Mutating a minibinder against a MerR family regulator

The binder covers a mostly helical surface of a MerR family transcriptional regulator from Aneurinibacillus aneurinilyticus. Arginines, a tyrosine and small polar residues line this surface, with a leucine patch beside them. The binder has 81 residues and four helices.

Target sequence: MHTYTAKQITDILQSEGQNINLRTVRYCTQIGILPPLELVGNKRVYTDHHLYYIRAVLTLAKTGESLASIQEKLQSLSLEAIKKISEQMPLYHSERVLENQTHKISED

Starting binder: PFDFERFAREEGMSEEEVRGEKAVRRRMRRVRRWGRENRDPEAAARELHRIAMLYYFGDDPKEGLREIRRAYREFLREHAQ

Computed backbone of the complex, before any changes:
């Protein structure tokens, strides 16, 4: 089981190219859209499951879905379904592909 | 009693960021209260979502606060009697 601080979660998501900050991670925790944090000793920590949930939130939020609707949806989904949504969020993760896509434009 | 300022210092938030988050939290409480008093939870939820997108999911919290203030006035006007 991997455990993380809120900052470590933020750093991971930012390294994946997400426009997210520490405010975002803490807010998701505060409103109860994530699973309960785990206690290790006296500290509350995030796990890999929390990463899946936050990725799913970011993916669904990009479509314009409200946070309330997202929360309701996530509460009704299995972890496997949440992982599937989460896998759509890191659309592509490559240092070279990012350089090509952001500056060279595809002819869409 | 929750000590938000202590928590914010331990997390490295600037005083400006702390004040901004307090303002956002106060605004959200007003919107929730408005939703209860007017029996319109959907309108309240839409405004809470807009506030969250502008501040917590936005790139610039200062700009987000400015936009939230304008959006809130529009919200009240749209739902005024």
């Amino acid at each position: 089981m991997h455990t993380y601080t809120a900052k470590q979660i933020t750093d991971i998501l930012q390294s994946e190219g997400q426009n997210i900050n520490l405010r975002t991670v803490r807010y998701c925790t505060q409103i109860g859209i994530l699973p309960p944090l785990e206690l290790v000793g006296n500290k509350r920590v995030y796990t890999d499951h929390h990463l899946y949930y936050i990725r799913a939130v970011l993916t669904l939020a990009k479509t314009g879905e409200s946070l309330a609707s997202i929360q309701e949806k996530l509460q009704s989904l299995s972890l496997e379904a949440i992982k599937k949504i989460s896998e759509q969020m890191p659309l592509y993760h490559s240092e070279r592909v990012l350089e090509n896509q952001t500056h060279k434009i595809s002819e869409d | 009693p929750f000590d938000f300022e202590r928590f914010a210092r331990e997390e490295g938030m600037s005083e400006e960021e702390v004040r901004g988050e307090k303002a956002v939290r106060r605004r959200m409480r007003r919107v929730r209260r408005w939703g209860r008093e007017n029996r319109d939870p959907e309108a309240a939820a839409r405004e809470l979502h807009r506030i969250a997108m502008l501040y917590y999911f936005g790139d610039d919290p200062k700009e987000g606060l400015r936009e939230i203030r304008r959006a809130y006035r529009e919200f009240l006007r749209e739902h005024a009697q």

Every structure here is computed, and whether a mutation strengthens, weakens or preserves binding is likewise calculated rather than measured. Each candidate is built from and compared with the reference, the best design up to that point, beginning with the starting binder. Mutations always refer to binder residues.

1. The first candidate is Tyr55Ser/Asp59Lys. Tyr55, in helix 3, lies against target Arg23 and hydrogen-bonds to it through its backbone, while loop residue Asp59 grazes target Asn19 and Arg23. Owing to these mutations, the complex is predicted to weaken greatly. The binder can no longer be placed reliably. Losing the ring and bringing a positive charge near Arg23 are both plausible causes, but they cannot be separated.

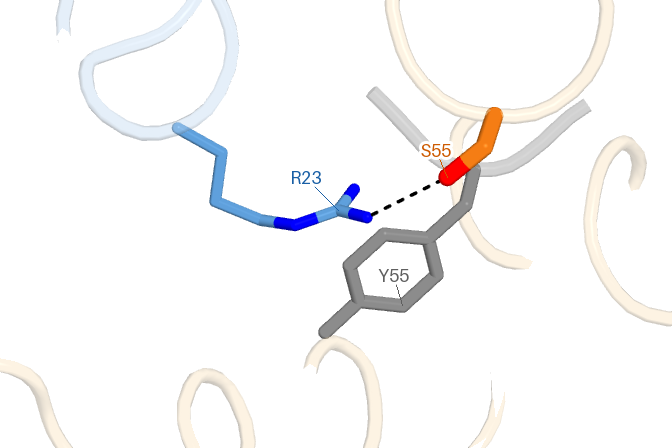
Tyr55Ser beside target Arg23; close-ups show the old side chain in gray, the new one in orange and target residues in blue. Here and below, any dashes link polar atoms that lie close in one sampled model; the text counts only contacts that most of the models share.

2. His49Asn alters a helix 3 residue that rests on target Ser66 and hydrogen-bonds to the backbone of Leu67. As modeled, it appears to enhance binding. Asparagine keeps both contacts, and binder Met53 now reaches target Leu67. The compact, neutral amide may let the helix settle closer to the leucine. This candidate becomes the reference.

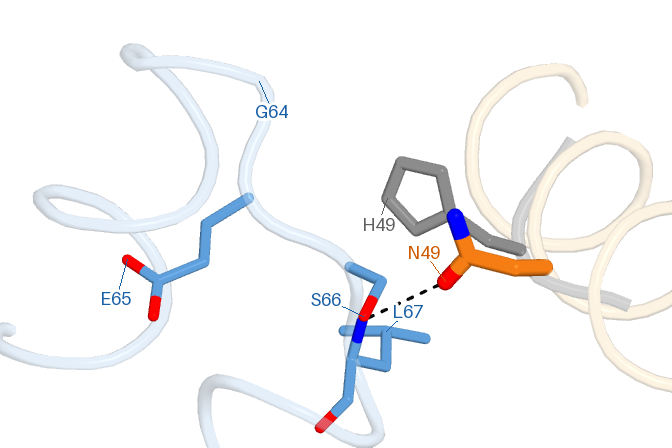
His49Asn with target Gly64, Glu65, Ser66 and Leu67.

3. Glu21Lys reverses a charge in helix 2, where the glutamate only brushes target Arg23. Predicted affinity decreases relative to the reference. The lysine skims target Gln30 and the binder moves. Its Phe57 gains target Tyr27, but its Phe7, Arg25 and Met28 lose target Arg26, Gln30 and Tyr27, respectively. An added positive charge probably suits this arginine-rich surface poorly.

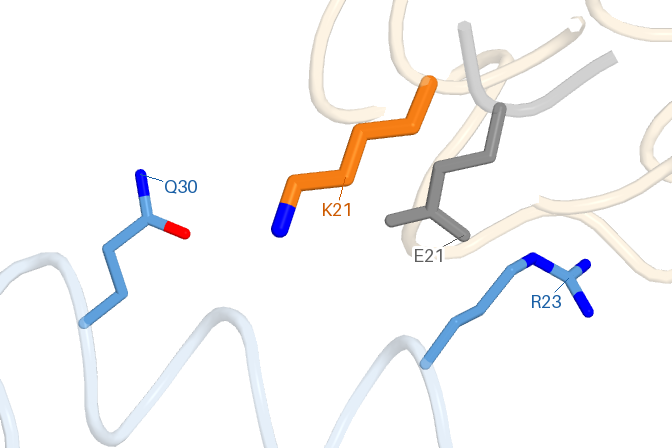
Glu21Lys with target Arg23 and Gln30.

4. Tyr56Arg replaces a helix 3 ring that lies against target Arg23 and Tyr27, at a position whose backbone bonds to Thr24. Incorporating it is expected to reduce affinity sharply. Arginine retains the Thr24 and Tyr27 contacts but not Arg23. The binder repositions, gaining contacts around helix 1 while its Asn49 and Met53 release target Leu67. A long cation next to Arg23 may force this rearrangement.

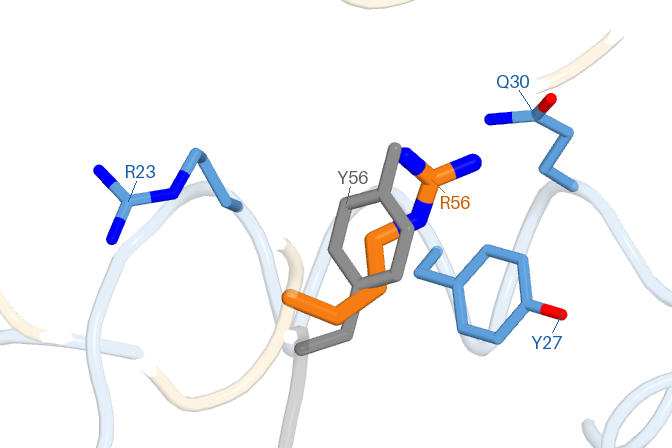
Tyr56Arg with target Arg23, Tyr27 and Gln30.

5. Asn49Asp/Ala52Ser changes helix 3 where Asn49 meets target Ser66 and Leu67 and Ala52 sits against Tyr27. This variant is predicted to be less able to bind. Aspartate keeps the old contacts, serine adds a hydrogen bond to target Tyr27, and binder Glu11 and Glu17 form new polar links to target Arg26. However, binder Met53 leaves target Leu67. The new bonds may not repay the cost of burying more polar groups, though neither mutation is tested alone.

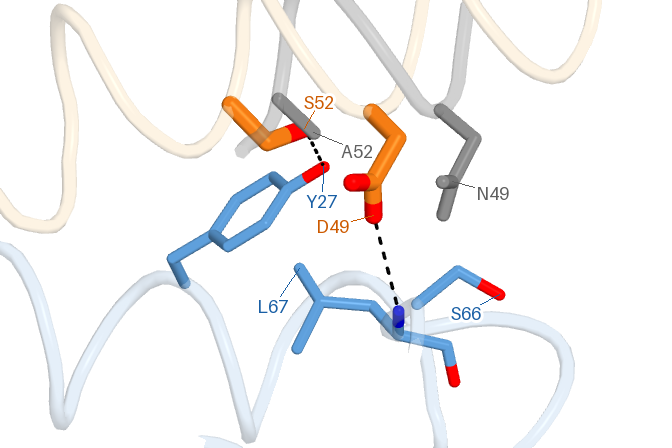
Asn49Asp/Ala52Ser with target Tyr27, Ser66 and Leu67.

6. Asp59Ser lies in the loop after helix 3, where the reference's aspartate hydrogen-bonds to target Asn19. In silico, the mutation should raise affinity. Serine gives up that bond and only lightly touches target Asn19, Asn21 and Arg23, so the contacts do not explain the gain. The candidate is carried forward as the reference.

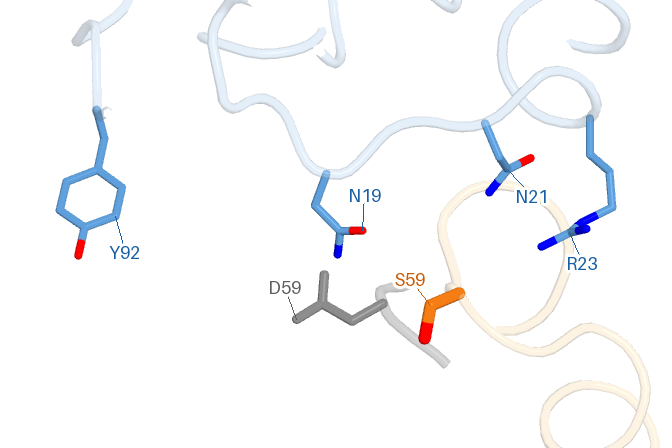
Asp59Ser with target Asn19, Asn21, Arg23 and Tyr92.

7. Asn49Phe/Asp60Phe replaces the amide that bonds to the target's Leu67 backbone and a loop acid at the fringe of target Arg23. With these mutations, the modeled complex weakens severely. No dependable arrangement emerges. Phenylalanine at 49 cannot make the side-chain hydrogen bond, and at 60 it removes a negative charge near an arginine. Either could be responsible.

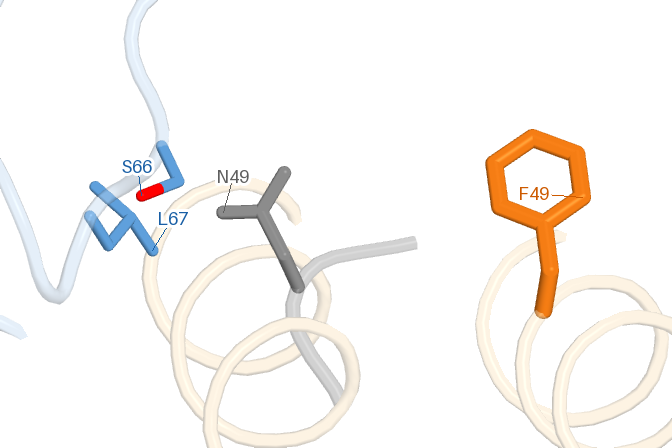
Asn49Phe with target Ser66 and Leu67, the variant overlaid on the earlier design's pose.

8. Phe4Trp enlarges a helix 1 ring that has only slight contact with target Gln30. In the model, this appears to impair binding. Tryptophan finds no lasting partner, binder Phe2 loses target Gln30, and the binder's Gly58 backbone loses its bond to target Asn21. The extra bulk perhaps disturbs how the binder's own helices fit together.

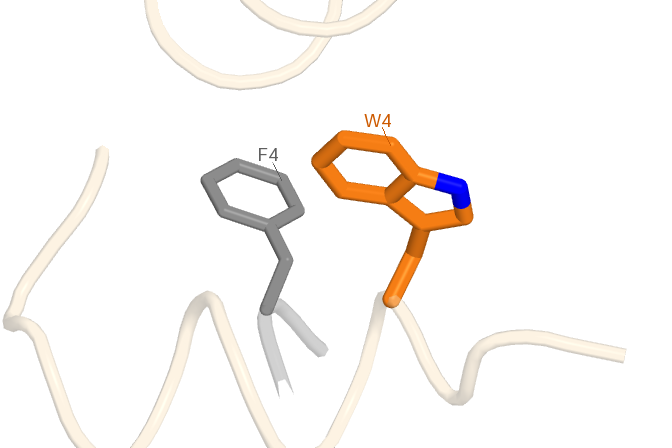
Phe4Trp, with the old binder overlaid on the new pose and no target residue near enough to draw.

9. Phe57Met concerns the end of helix 3, where the ring nestles among target Thr24, Val57, Leu58 and Leu67. Computed affinity falls below that of the reference. Methionine keeps only Thr24. Binder Phe2 and Phe7 pick up target Thr29, and binder Arg6 comes near the like-charged target Arg44. A slim, flexible chain probably fills the hydrophobic patch less well than a flat ring.

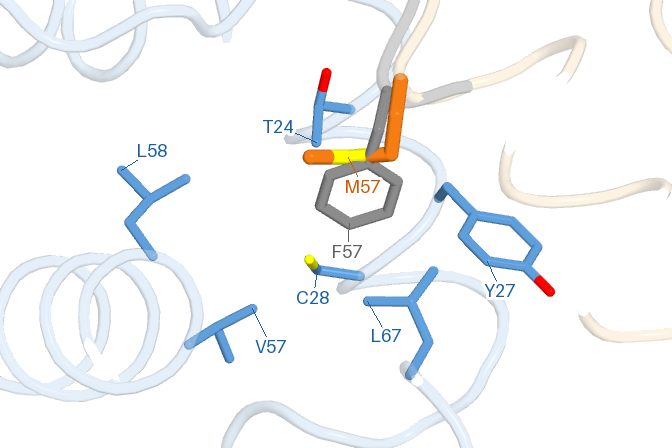
Phe57Met with target Thr24, Tyr27, Cys28, Val57, Leu58 and Leu67.

10. Phe57Ala trims the same ring, with the same target neighbors, to a methyl group. Incorporating it is predicted to reduce affinity drastically. Alanine merely grazes target Asn21 and Thr24. The binder shifts, and although its Phe2 and Phe4 find target Thr29 and Gln30, its Asn49 loses the bond to target Leu67. The order of phenylalanine, methionine and alanine suggests that this patch rewards being filled.

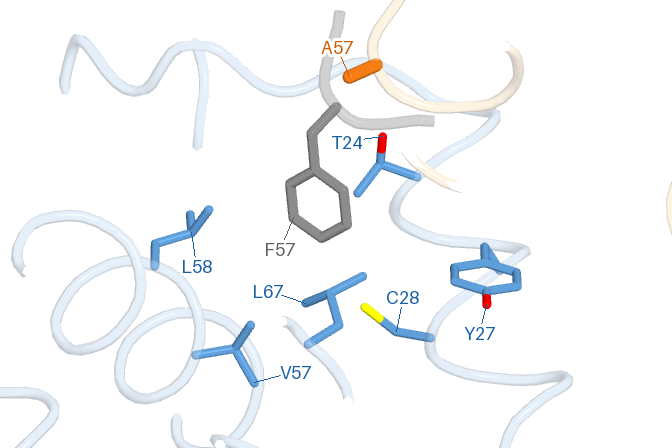
Phe57Ala with target Thr24, Tyr27, Cys28, Val57, Leu58 and Leu67.

11. Pro61Lys sits at the start of helix 4, where proline presses against target Arg23. The variant is expected to be far less able to bind. Lysine hardly reaches the arginine. It likely brings charge repulsion while removing a rigid ring that both supports Arg23 and helps start the helix.

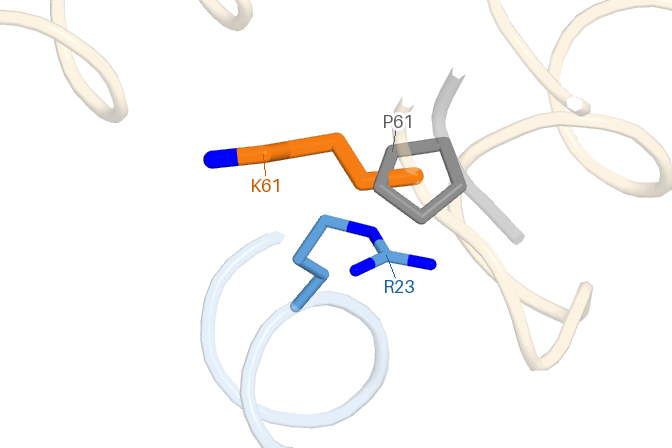
Pro61Lys beside target Arg23.

12. Glu11Trp/Gly58Thr changes helix 1 and the loop after helix 3. Glu11 engages target Arg26 through a salt bridge, packing and a backbone hydrogen bond, and the Gly58 backbone bonds to target Asn21 and Arg23. In silico, the pair should lower affinity. Tryptophan gives up the salt bridge but spreads across target Ala6, Arg26, Thr29 and Tyr46, and the backbone bonds survive at both positions. Wider contact is apparently not enough. The cost could lie in the bulky ring or in a branched residue straining the loop.

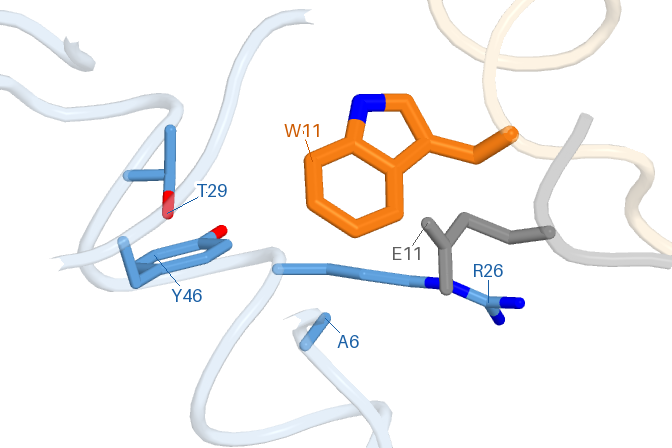
Glu11Trp with target Ala6, Arg26, Thr29 and Tyr46.

13. Glu11Gln/Arg25Phe neutralizes the salt-bridge partner of target Arg26 and replaces a helix 2 arginine that hydrogen-bonds to target Gln30. Owing to these mutations, the complex is predicted to strengthen. Glutamine holds Arg26 by hydrogen bonds and packing, while Phe25 only skims Gln30. Binder Phe2 and Phe4 gain target Thr29 and Gln30, although binder Phe57 loses target Leu58 and binder Arg6 nears target Arg44. The salt bridge seems dispensable, and shedding a positive charge at 25 may help, but the credit cannot be divided. Both mutations enter the reference.

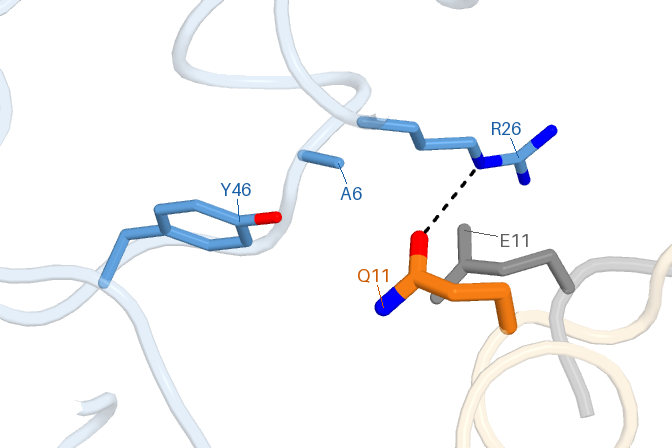
Glu11Gln with target Ala6, Arg26 and Tyr46.

14. Gly58Glu/Ser59Asp places acids in the loop, whose backbone bonds to target Asn21 and Arg23 from position 58 and to Arg23 from 59. As modeled, the pair leaves binding about the same. All these bonds persist, plausibly because they need no particular side chain. Serine's earlier advantage at 59 may therefore depend on context or be offset by Glu58. The reference is unchanged.

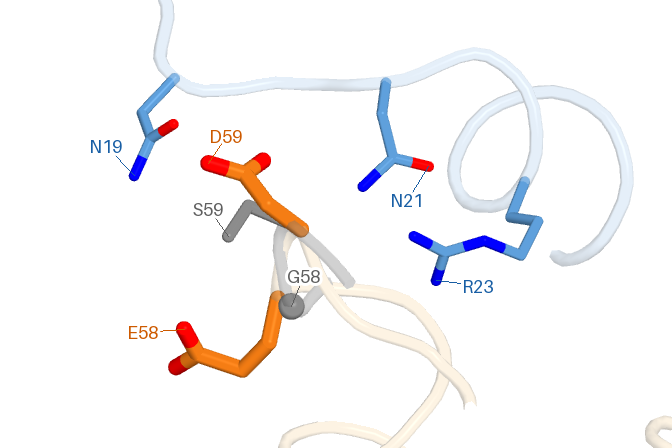
Gly58Glu/Ser59Asp with target Asn19, Asn21 and Arg23.

15. Phe25Met/Tyr56His pairs a position at the edge of target Gln30 with the tyrosine that lies against target Arg23 and Tyr27 and bonds through its backbone to Asn21 and Thr24. Predicted affinity increases over the reference. Met25 stays peripheral, and His56 keeps Thr24 and Tyr27 but drops Asn21 and Arg23. Binder Phe4, Phe7 and Glu21 also lose target Gln30, so the contacts do not account for the gain. Unlike arginine, histidine offers a compact, mostly neutral ring, which may be why it is accepted. Both mutations are carried forward.

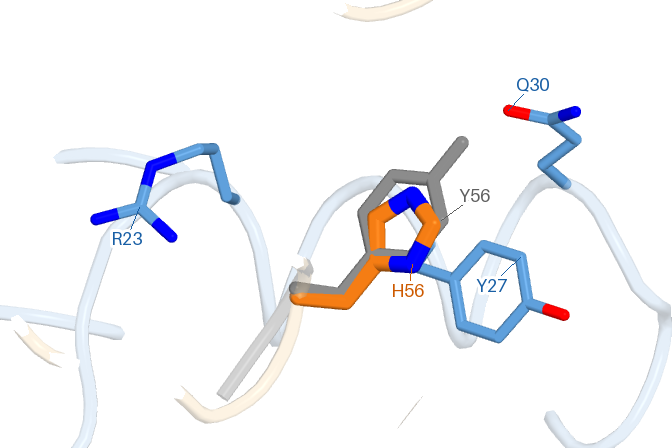
Tyr56His with target Arg23, Tyr27 and Gln30.

16. Phe7Trp enlarges a helix 1 ring that rests on target Arg26 and Thr29. Incorporating it is expected to reduce affinity markedly. Tryptophan keeps only Arg26, the binder is displaced, and its Gln11 loses all hold on that arginine. The larger ring probably does not fit and levers the helix away.

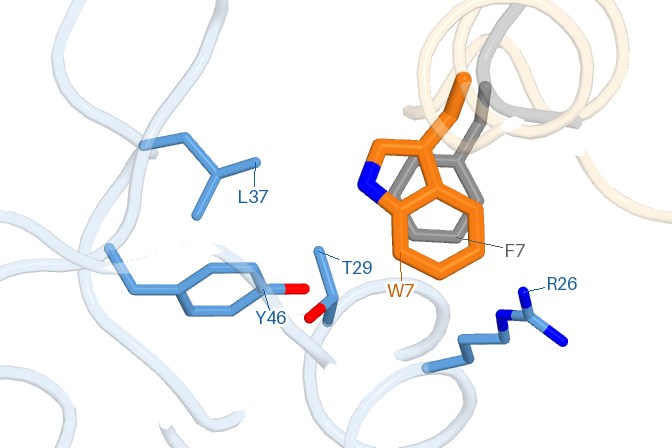
Phe7Trp with target Arg26, Thr29, Leu37 and Tyr46.

17. Glu10Lys reverses the charge of a helix 1 residue that forms a salt bridge with Arg44, on a target strand. The variant is predicted to be much less able to bind. The model yields no trustworthy placement. Attraction presumably turns into repulsion, at a spot where binder Arg6 already sits near Arg44.

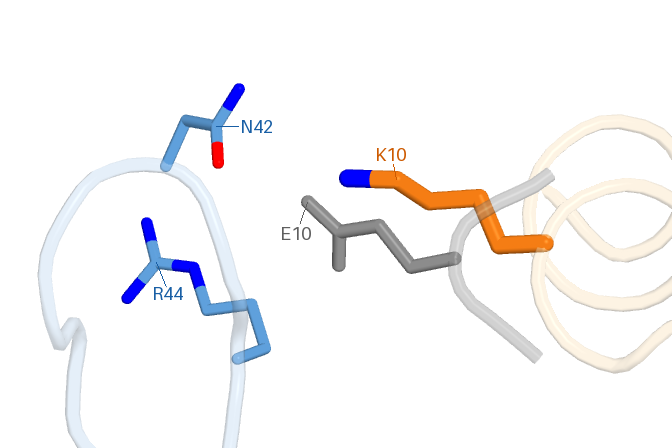
Glu10Lys with target Asn42 and Arg44.

18. Asp60Glu lengthens a loop acid that lightly touches target Arg23. In silico, it should not appreciably alter affinity. Glutamate has the same charge and the same marginal contact, so there is probably little for the target to distinguish. The reference keeps aspartate.

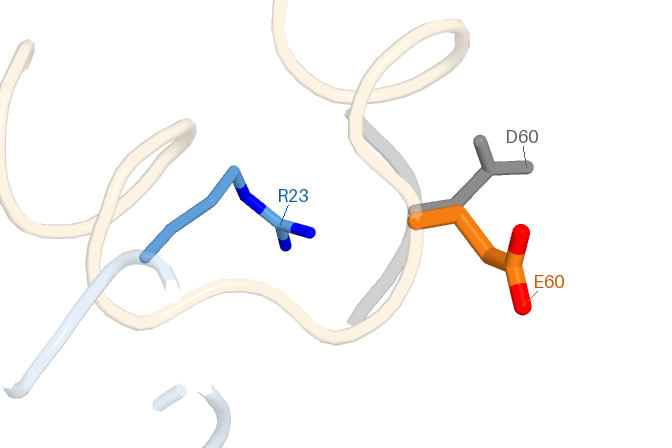
Asp60Glu beside target Arg23.

19. Phe2Gly removes a ring near the binder's N-terminus that lies against target Gln30. Owing to this mutation, the modeled complex weakens greatly. Glycine makes no stable contact, binder Glu10 loses its salt bridge to target Arg44, and the side chain of binder Gln11 lets go of target Arg26. The ring likely anchors helix 1 for these neighbors.

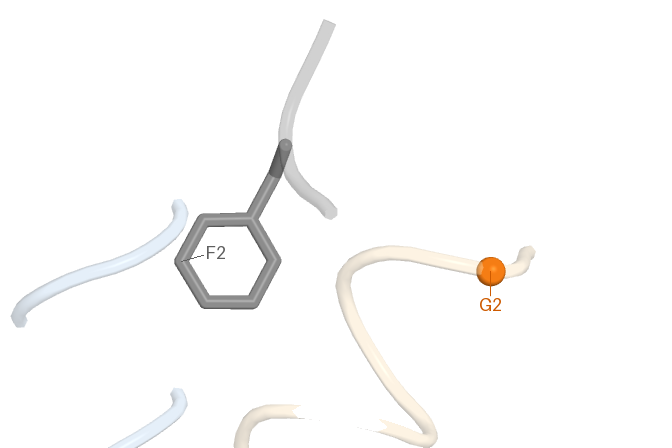
Phe2Gly, with the old binder overlaid on the new pose and no target residue near enough to draw.

The best design overall is candidate 15, which differs from the start by Glu11Gln/Arg25Met/His49Asn/Tyr56His/Asp59Ser. It is predicted to bind far better than the starting binder, and its interface is modeled with confidence.

Final binder: PFDFERFAREQGMSEEEVRGEKAVMRRMRRVRRWGRENRDPEAAARELNRIAMLYHFGSDPKEGLREIRRAYREFLREHAQ

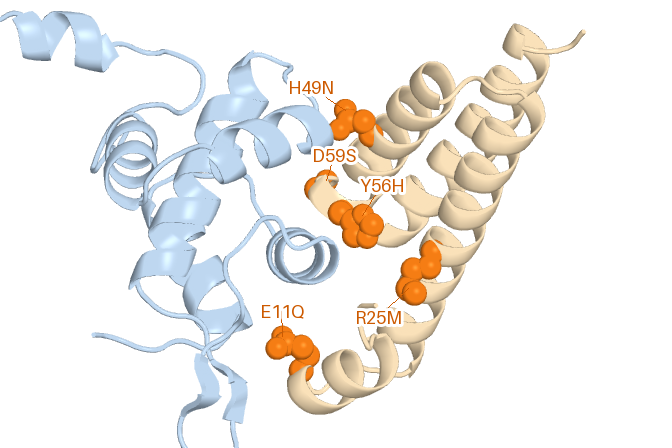
The whole final complex, with the target in pale blue, the binder in pale orange and side chains that differ from the start as orange spheres.

The predictions favor a binder that holds this target along both helix 1 and helix 3. In and just before helix 1, they favor phenylalanine at 2 against target Gln30, phenylalanine at 7 against target Arg26 and Thr29, and an acid at 10 for target Arg44. Glutamine serves at 11, meeting target Arg26 alongside binder Met13 and Glu17.

In helix 3, they favor a small neutral amide at 49 for the target's Leu67 backbone and a full aromatic ring at 57, which joins binder Met53 against that leucine. Target Tyr27 is covered by binder Met28, Ala52 and a ring at 56, histidine in the best design. Target Arg23 is held by binder Tyr55, Pro61 and the backbone at 58 and 59, where acidic side chains are tolerated as a pair.

The predictions argue against new positive charges near the target's arginines, against shrinking the rings at 2 and 57, and against tryptophan at 4 or 7. They also caution against judging a mutation by its new contacts alone, since several candidates gain some and still fare worse.